# Fitting a minibinder to a helical site on TrpR

Histidine, threonine and arginine side chains make a protein surface chemically ambiguous. Each offers polar atoms for hydrogen bonding, but also a ring face, methyl group or carbon chain for packing. The helical site considered here, on the bacterial protein TrpR (YerC/YecD), contains all three. A binder must cover this mixed surface while paying the cost of removing water from any polar group it buries.

Target sequence: MTDQITSPQTTELFEAMLSLKTVDECRSFFRDLCTIGEIEAMTERFQVAKLIDQKIPYREISRQTGSSTATITRVAHWMHHGMGGYRLMLDRAT

Starting minibinder, 89 residues: SEAFEKEIRFLRELLGLIEENASDLIDEYNQNGGKVNEEELEELYDMLIYYLRLGKKMGADRNPDVRELYEGFSEIFEKVEELREKVAQ

Modelled complex:
Amino acid sequence: MTDQITSPQTTELFEAMLSLKTVDECRSFFRDLCTIGEIEAMTERFQVAKLIDQKIPYREISRQTGSSTATITRVAHWMHHGMGGYRLMLDRAT
Amino acid sequence: SEAFEKEIRFLRELLGLIEENASDLIDEYNQNGGKVNEEELEELYDMLIYYLRLGKKMGADRNPDVRELYEGFSEIFEKVEELREKVAQ
């Protein structure tokens, strides 16, 4: 019961995110919505996902990014056994 | 199959990373007067449960490569369980 990703309120948030059209709009909304720390954590996870996708070894990712093994483990797990969200966004970025 | 072999390769790489993570938490506990990052410890515990269940589903009782991975995750799981008990005291 810890997964509330399908609630009406969560869906409303995702619909708002879908309406963002520019990077500047994303900056404004996410800066209002999140703390700086939350934005930095999300940015770090996405960068780790990119490096994993490029087949860079996990130890080298840690060295390049300074990310903890816990962060790298979390991203690797969700890329392989998650909802497919990392794969979706990485495919669109290329 | 290619999908099965790809999963085995991932699990071998992940096992190494989880070993490092567990070792780091154990060292933190021993060096910082029994203090650890409890959020990281709990996440690692949950992941180990997940991969032990996955190993059983993939046939740890029938496939030597899966059995080797399952045993690796089991060894780490025992250490993490002991650490969890110590932290909970």

All structures and binding outcomes here are computed, with no experiment to support them. Mutations are always in the binder, and each mutant is built from and compared with the best design so far.

## 1. F10Y

Q: Binder F10, in helix 1, rests against target A76 and H80. What does adding a hydroxyl with F10Y do?

A: The mutant is predicted to bind more weakly. No reliable bound structure emerges, so its contacts are unknown. The hydroxyl may be hard to fit or to keep hydrated here.

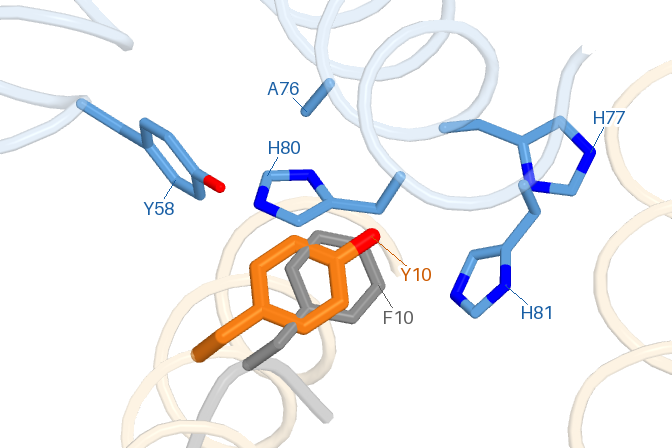
F10Y near target Y58, A76, H77, H80 and H81, with the old side chain in gray, the new one in orange and target residues in blue. The close-ups each come from a single predicted structure, whose polar contacts are dashed; some don't hold up in repeat predictions, and the text doesn't count them.

## 2. E7R

Q: Binder E7 hydrogen bonds to target H81. What happens when E7R reverses its charge?

A: The mutation is predicted to impair binding, and the binder cannot be placed with confidence. Glutamate can accept a hydrogen bond from histidine, a role that arginine probably cannot take over.

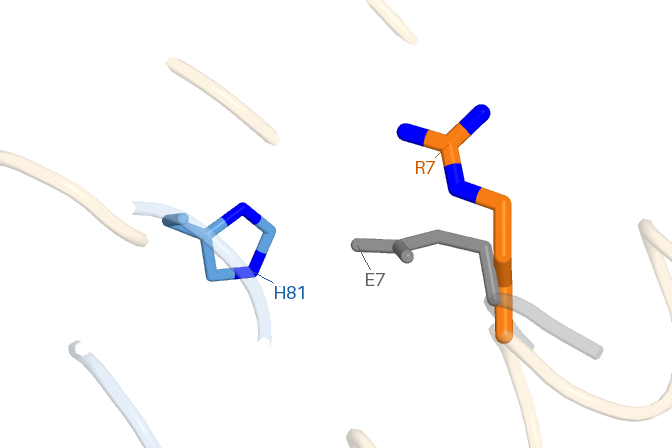
E7R beside target H81.

## 3. Y51E

Q: In helix 2, binder Y51 lies against target H77 and H81 and hydrogen bonds to H77. How does Y51E fare?

A: This mutant is expected to be a weaker binder. Its position on the target is uncertain. Glutamate can still form hydrogen bonds, but it likely cannot replace the broad ring that covers the histidines.

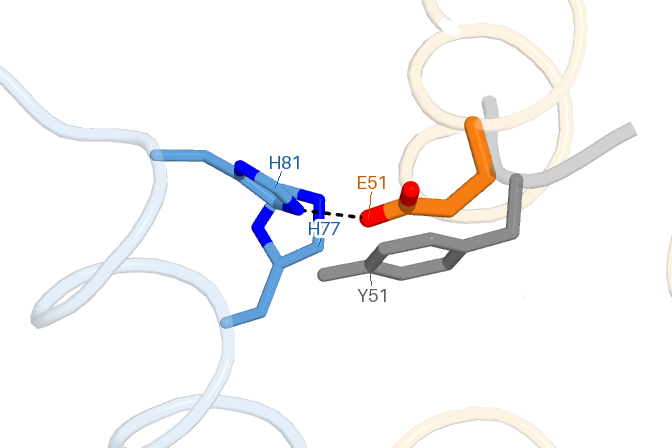
Y51E with target H77 and H81.

## 4. N21M/I76L

Q: Binder N21 touches target A70, while binder I76, in helix 3, has no lasting contact with the target. What comes of N21M/I76L?

A: Predicted binding is about the same, and the pair is not kept. M21 reaches target T73 as well as A70, and L76 stays out of the interface. Added contact need not bring added benefit.

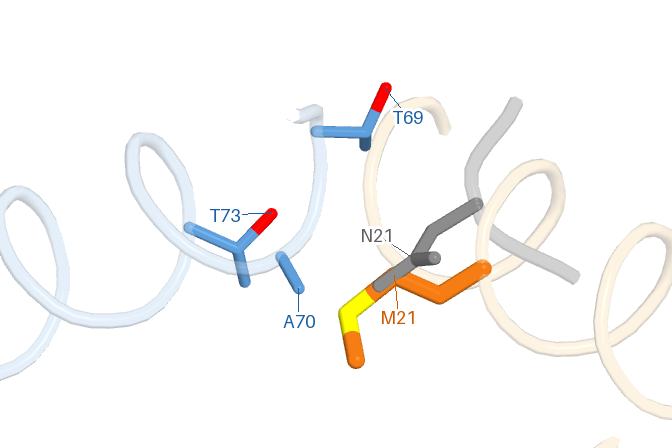
N21M with target T69, A70 and T73.

## 5. I18L

Q: Binder I18 only grazes target T73. Does moving its side-chain branch with I18L matter?

A: The mutant performs about equally in silico, so I18 stays. L18 sits more fully against target T73, but these similarly sized nonpolar residues appear interchangeable here.

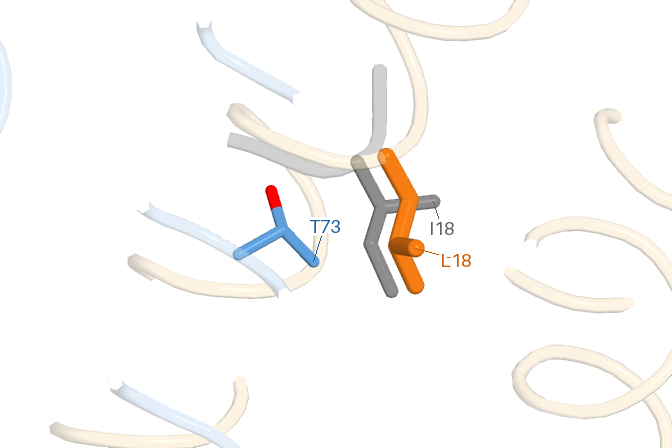
I18L next to target T73.

## 6. D24T

Q: Binder D24 makes faint contact with target T69. What is the effect of removing its charge with D24T?

A: Little changes in predicted binding, and D24 is retained. T24 has no persistent partner on the target, which suggests that the original contact contributes little in this design.

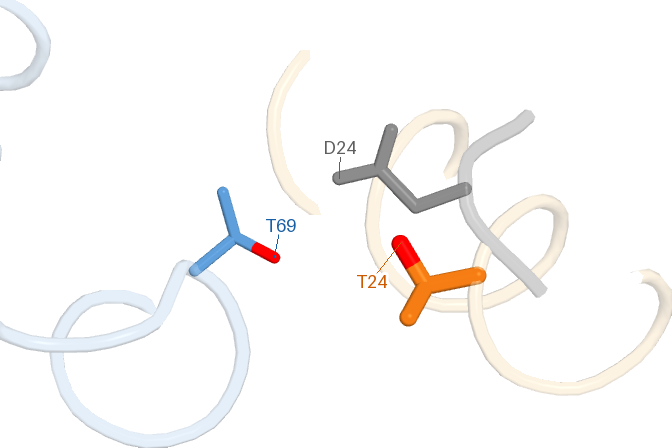
D24T near target T69.

## 7. M47H/Y50L

Q: Binder M47 lies across target T73 and H77. Binder Y50 meets target H77 and H81, with a hydrogen bond to H81. How does M47H/Y50L compare?

A: The pair is predicted to weaken binding greatly. No dependable model of the complex results. A polar ring at 47, the loss of an aromatic ring at 50, or both could be responsible.

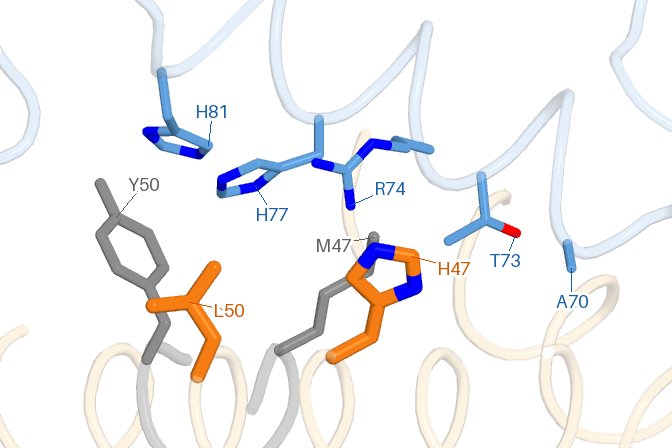
M47H/Y50L with target A70, T73, R74, H77 and H81.

## 8. E40D/Y50F

Q: Binder E40 contacts target A70, and binder Y50 leans on target H77 and H81 while hydrogen bonding to the latter. What does E40D/Y50F do?

A: The mutant is predicted to bind more tightly and becomes the best design so far. D40 still touches target A70, and F50 keeps the histidine packing without the hydrogen bond. That bond may not repay the cost of taking the hydroxyl out of water, although this pair alone cannot assign credit to either mutation.

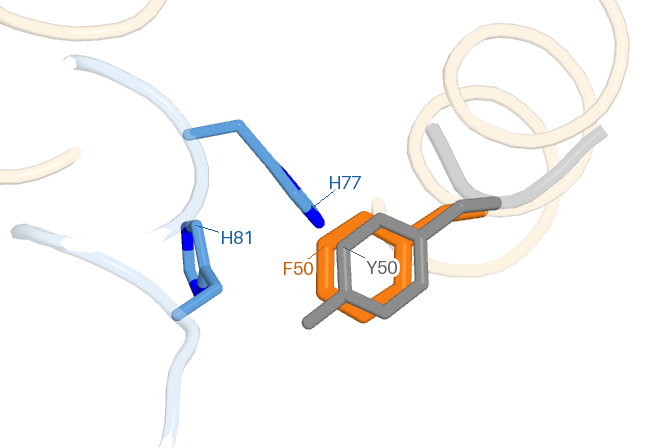
Y50F beside target H77 and H81.

## 9. D40M

Q: Binder D40 now sits against target A70. What if D40M puts a longer, nonpolar side chain there?

A: Binding is predicted to weaken. M40 still contacts target A70, but a hydrogen bond between binder D24 and target T69, present in the best design so far, disappears. The position may suit an acidic residue, though the contacts do not settle the cause.

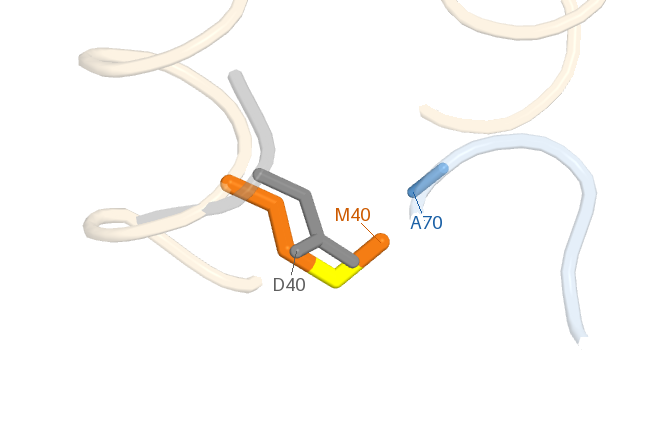
D40M next to target A70.

## 10. L17F

Q: Binder L17 nestles among target Y58, T69, I72 and T73. How does the larger ring of L17F fare?

A: The mutant is expected to bind about as well, so L17 stays. F17 keeps those neighbors and adds target R59, while binder E43 loses its packing against target R74. The patch seems to accept either hydrophobic residue, or the gain and loss may offset each other.

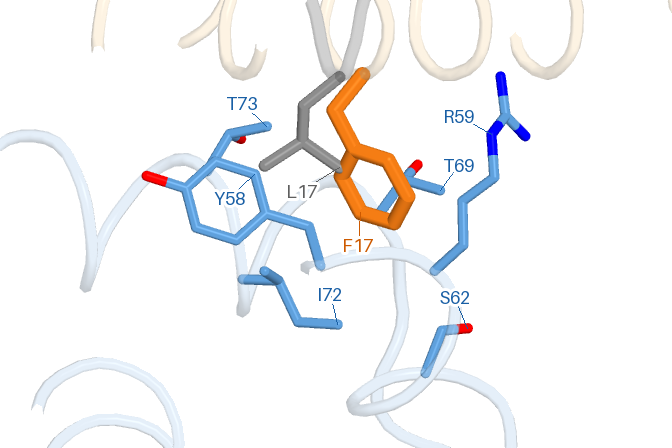
L17F among target Y58, R59, S62, T69, I72 and T73.

## 11. L17Q/I18Q

Q: Binder L17 covers that same patch, and neighboring I18 now rests on target T73. What follows when L17Q/I18Q makes both polar?

A: This mutant is expected to be a far weaker binder. It has no trustworthy bound arrangement. Amides are probably poor substitutes for hydrocarbon against this largely nonpolar patch, though the two mutations cannot be judged separately.

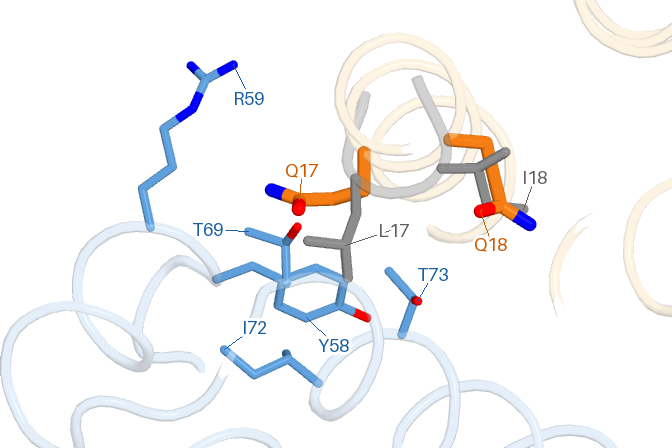
L17Q/I18Q with target Y58, R59, T69, I72 and T73.

## 12. F50M

Q: Binder F50 presses against target H77 and H81. What happens when F50M trades its ring for a flexible chain?

A: The mutant underperforms in silico. M50 reaches the same histidines, and binder E7 gains a hydrogen bond to target H80. A flat, rigid ring plausibly fits these histidines better than methionine does, even with the same neighbors.

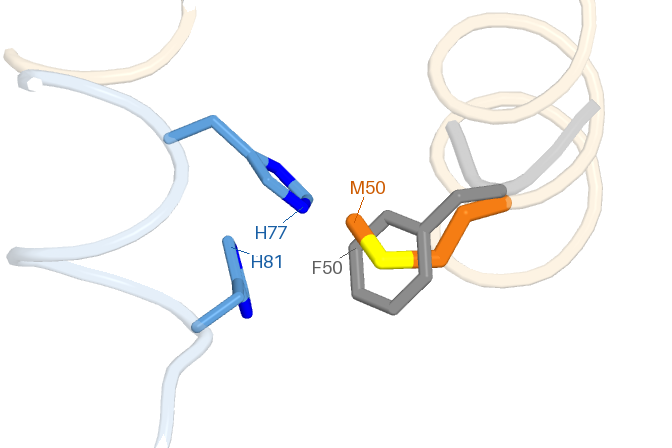
F50M with target H77 and H81.

## 13. E20D

Q: Binder E20, in helix 1, forms a salt bridge with target R59 and touches target T69. What does shortening it with E20D do?

A: The mutation is predicted to strengthen binding and is carried forward. D20 keeps the salt bridge and gives up the T69 contact, while binder E7 gains a hydrogen bond to target H80. The shorter side chain may hold the charge pair with less loss of flexibility. The E7 bond is a doubtful explanation alone, since it also appears with F50M.

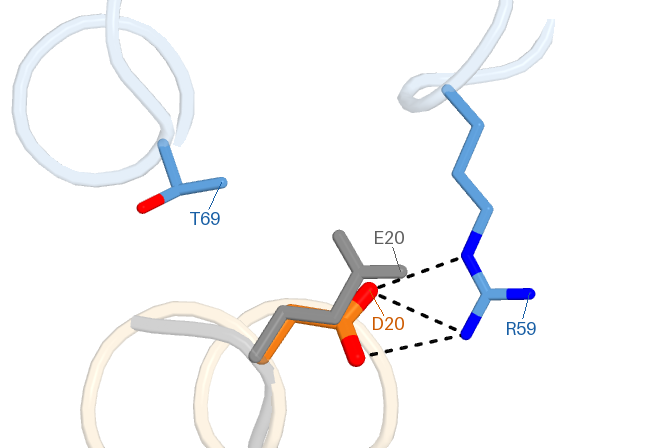
E20D with target R59 and T69.

## 14. I18S/E43W

Q: Binder I18 contacts target T73, and binder E43 forms a salt bridge with target R74. How does I18S/E43W compare?

A: Predicted binding holds roughly level, and neither mutation is kept. S18 loses regular contact with the target, while W43 spreads over target T73, R74 and H77 in place of the salt bridge. New packing may balance the losses, or each change may matter little.

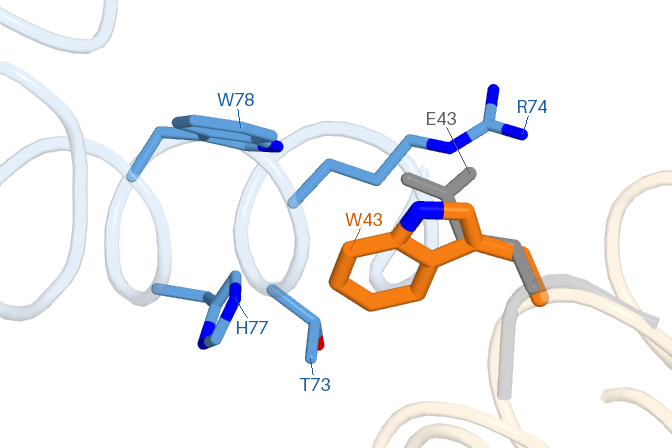
E43W near target T73, R74, H77 and W78.

## 15. M47H/Y51N

Q: Binder M47 touches target T73 and H77, while binder Y51 covers target H77 and H81 and hydrogen bonds to H77. What results from M47H/Y51N?

A: The pair is predicted to impair binding severely. H47 keeps methionine's neighbors, but N51 hardly reaches the histidines, and binder E7 loses its hydrogen bond to target H81. Losing the ring at 51 is a likely contributor, in line with Y51E, and a polar residue at 47 may add to the cost.

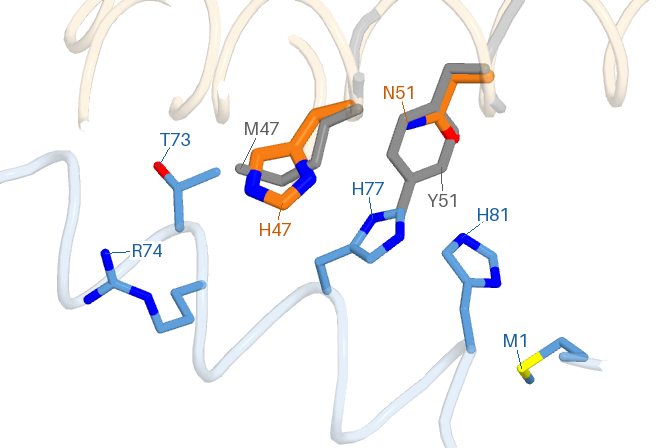
M47H/Y51N with target M1, T73, R74, H77 and H81.

## 16. F50Y

Q: Binder F50 lies against target H77 and H81. With D20 and D40 in place, what does restoring the hydroxyl through F50Y do?

A: The mutant is predicted to bind more weakly. Y50 keeps the packing and regains its hydrogen bond to target H81, which apparently fails to offset the cost of accommodating the hydroxyl. This single change isolates position 50 and supports a role for Y50F in the earlier gain from E40D/Y50F.

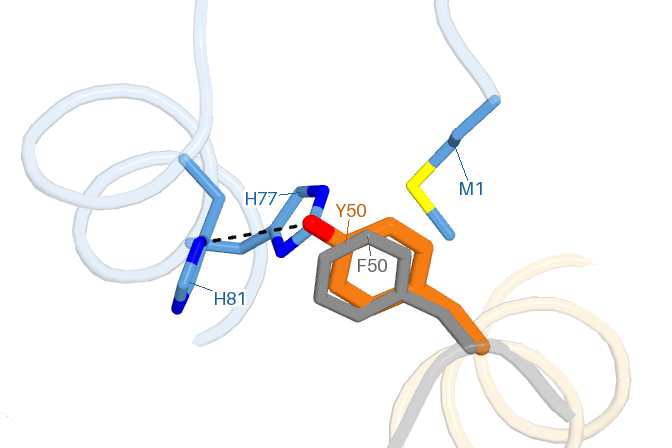
F50Y near target M1, H77 and H81.

## 17. M47I

Q: Binder M47 spans target T73 and H77. How does the shorter, branched side chain of M47I fare?

A: This mutant is predicted to bind far more tightly and becomes the best design so far. I47 touches the same residues, and binder N21 gains a hydrogen bond to target T73. Compact, less flexible isoleucine may let the helices seat more snugly, which could also account for the new bond from helix 1.

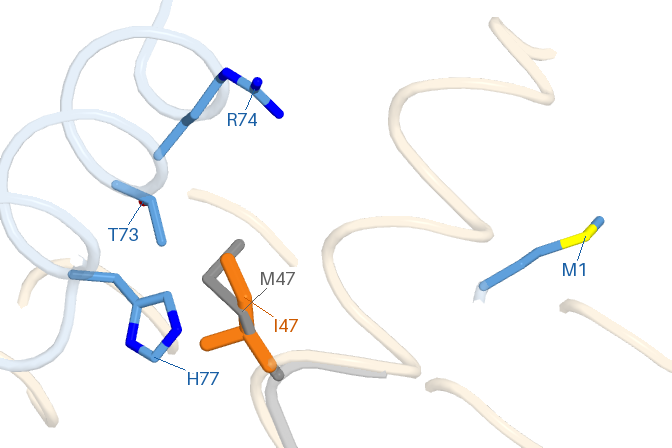
M47I with target M1, T73, R74 and H77.

## 18. I47N

Q: Binder I47 now rests on target T73 and H77. What happens when I47N substitutes a polar residue of roughly similar length?

A: The mutation is predicted to weaken binding. N47 only brushes those residues, and binder N21 loses its hydrogen bond to target T73. A new contact between binder E13 and target Y58 does not compensate. Position 47 appears to need well-fitted nonpolar bulk, beyond simply being shorter than methionine.

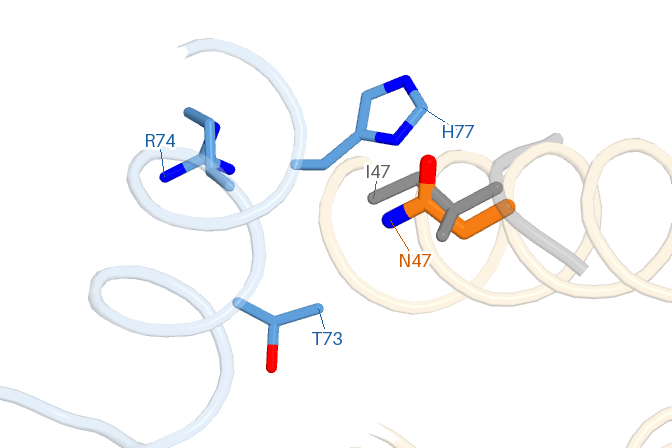
I47N beside target T73, R74 and H77.

## 19. N30D

Q: Binder N30, in helix 1, has no regular contact with the target. Does adding a negative charge with N30D matter?

A: Computed binding is essentially unchanged, and the mutation is not kept. D30 also stays clear of the target, probably too far away for its charge to count.

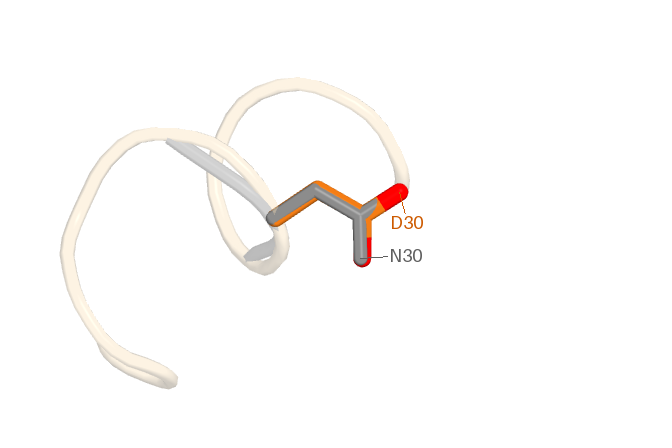
N30D, with no target residue close enough to be drawn.

## The resulting design

The best design overall is mutant 17, which carries E20D/E40D/M47I/Y50F relative to the start. It is predicted to bind far more tightly than the starting design, and its interface is modelled with confidence.

Final sequence: SEAFEKEIRFLRELLGLIEDNASDLIDEYNQNGGKVNEEDLEELYDILIFYLRLGKKMGADRNPDVRELYEGFSEIFEKVEELREKVAQ

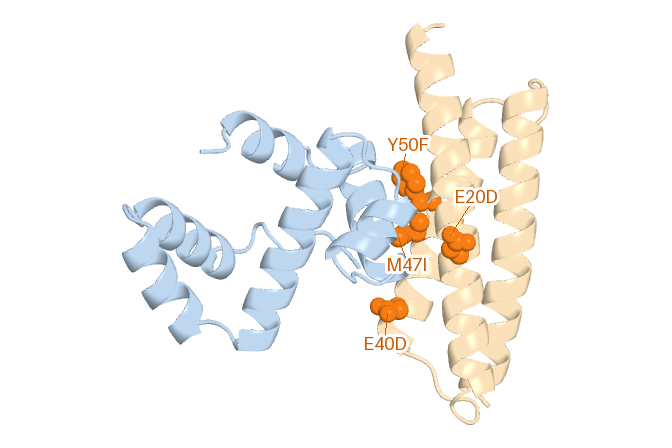
The final complex, with the target in pale blue, the binder in pale orange and the side chains changed by E20D/E40D/M47I/Y50F as orange spheres.

## What this target wants from a binder

The predictions favor a closely fitted, largely nonpolar core. On binder helix 2, this means compact isoleucine at 47 against target T73 and H77, with phenylalanine at 50 and tyrosine at 51 over target H77 and H81. On helix 1, they favor phenylalanine at 10 against target H80, and a hydrophobic residue at 17, either leucine or phenylalanine, against target Y58 and I72.

Around that core, they favor acidic binder residues: glutamate at 7 for target H80 and H81, aspartate at 20 for target R59, and aspartate over methionine at 40, beside target A70. Binder positions 18, 21, 24 and 43 also meet the target but appear more tolerant, although 21 and 43 are changed only alongside other mutations.

The predictions argue against polar replacements at binder position 47 or at 17 and 18 together, loss of the rings at 50 and 51, added hydroxyls at 10 and 50, and arginine at 7. At this site, a side chain's shape and fit appear to matter more than an extra contact or hydrogen bond.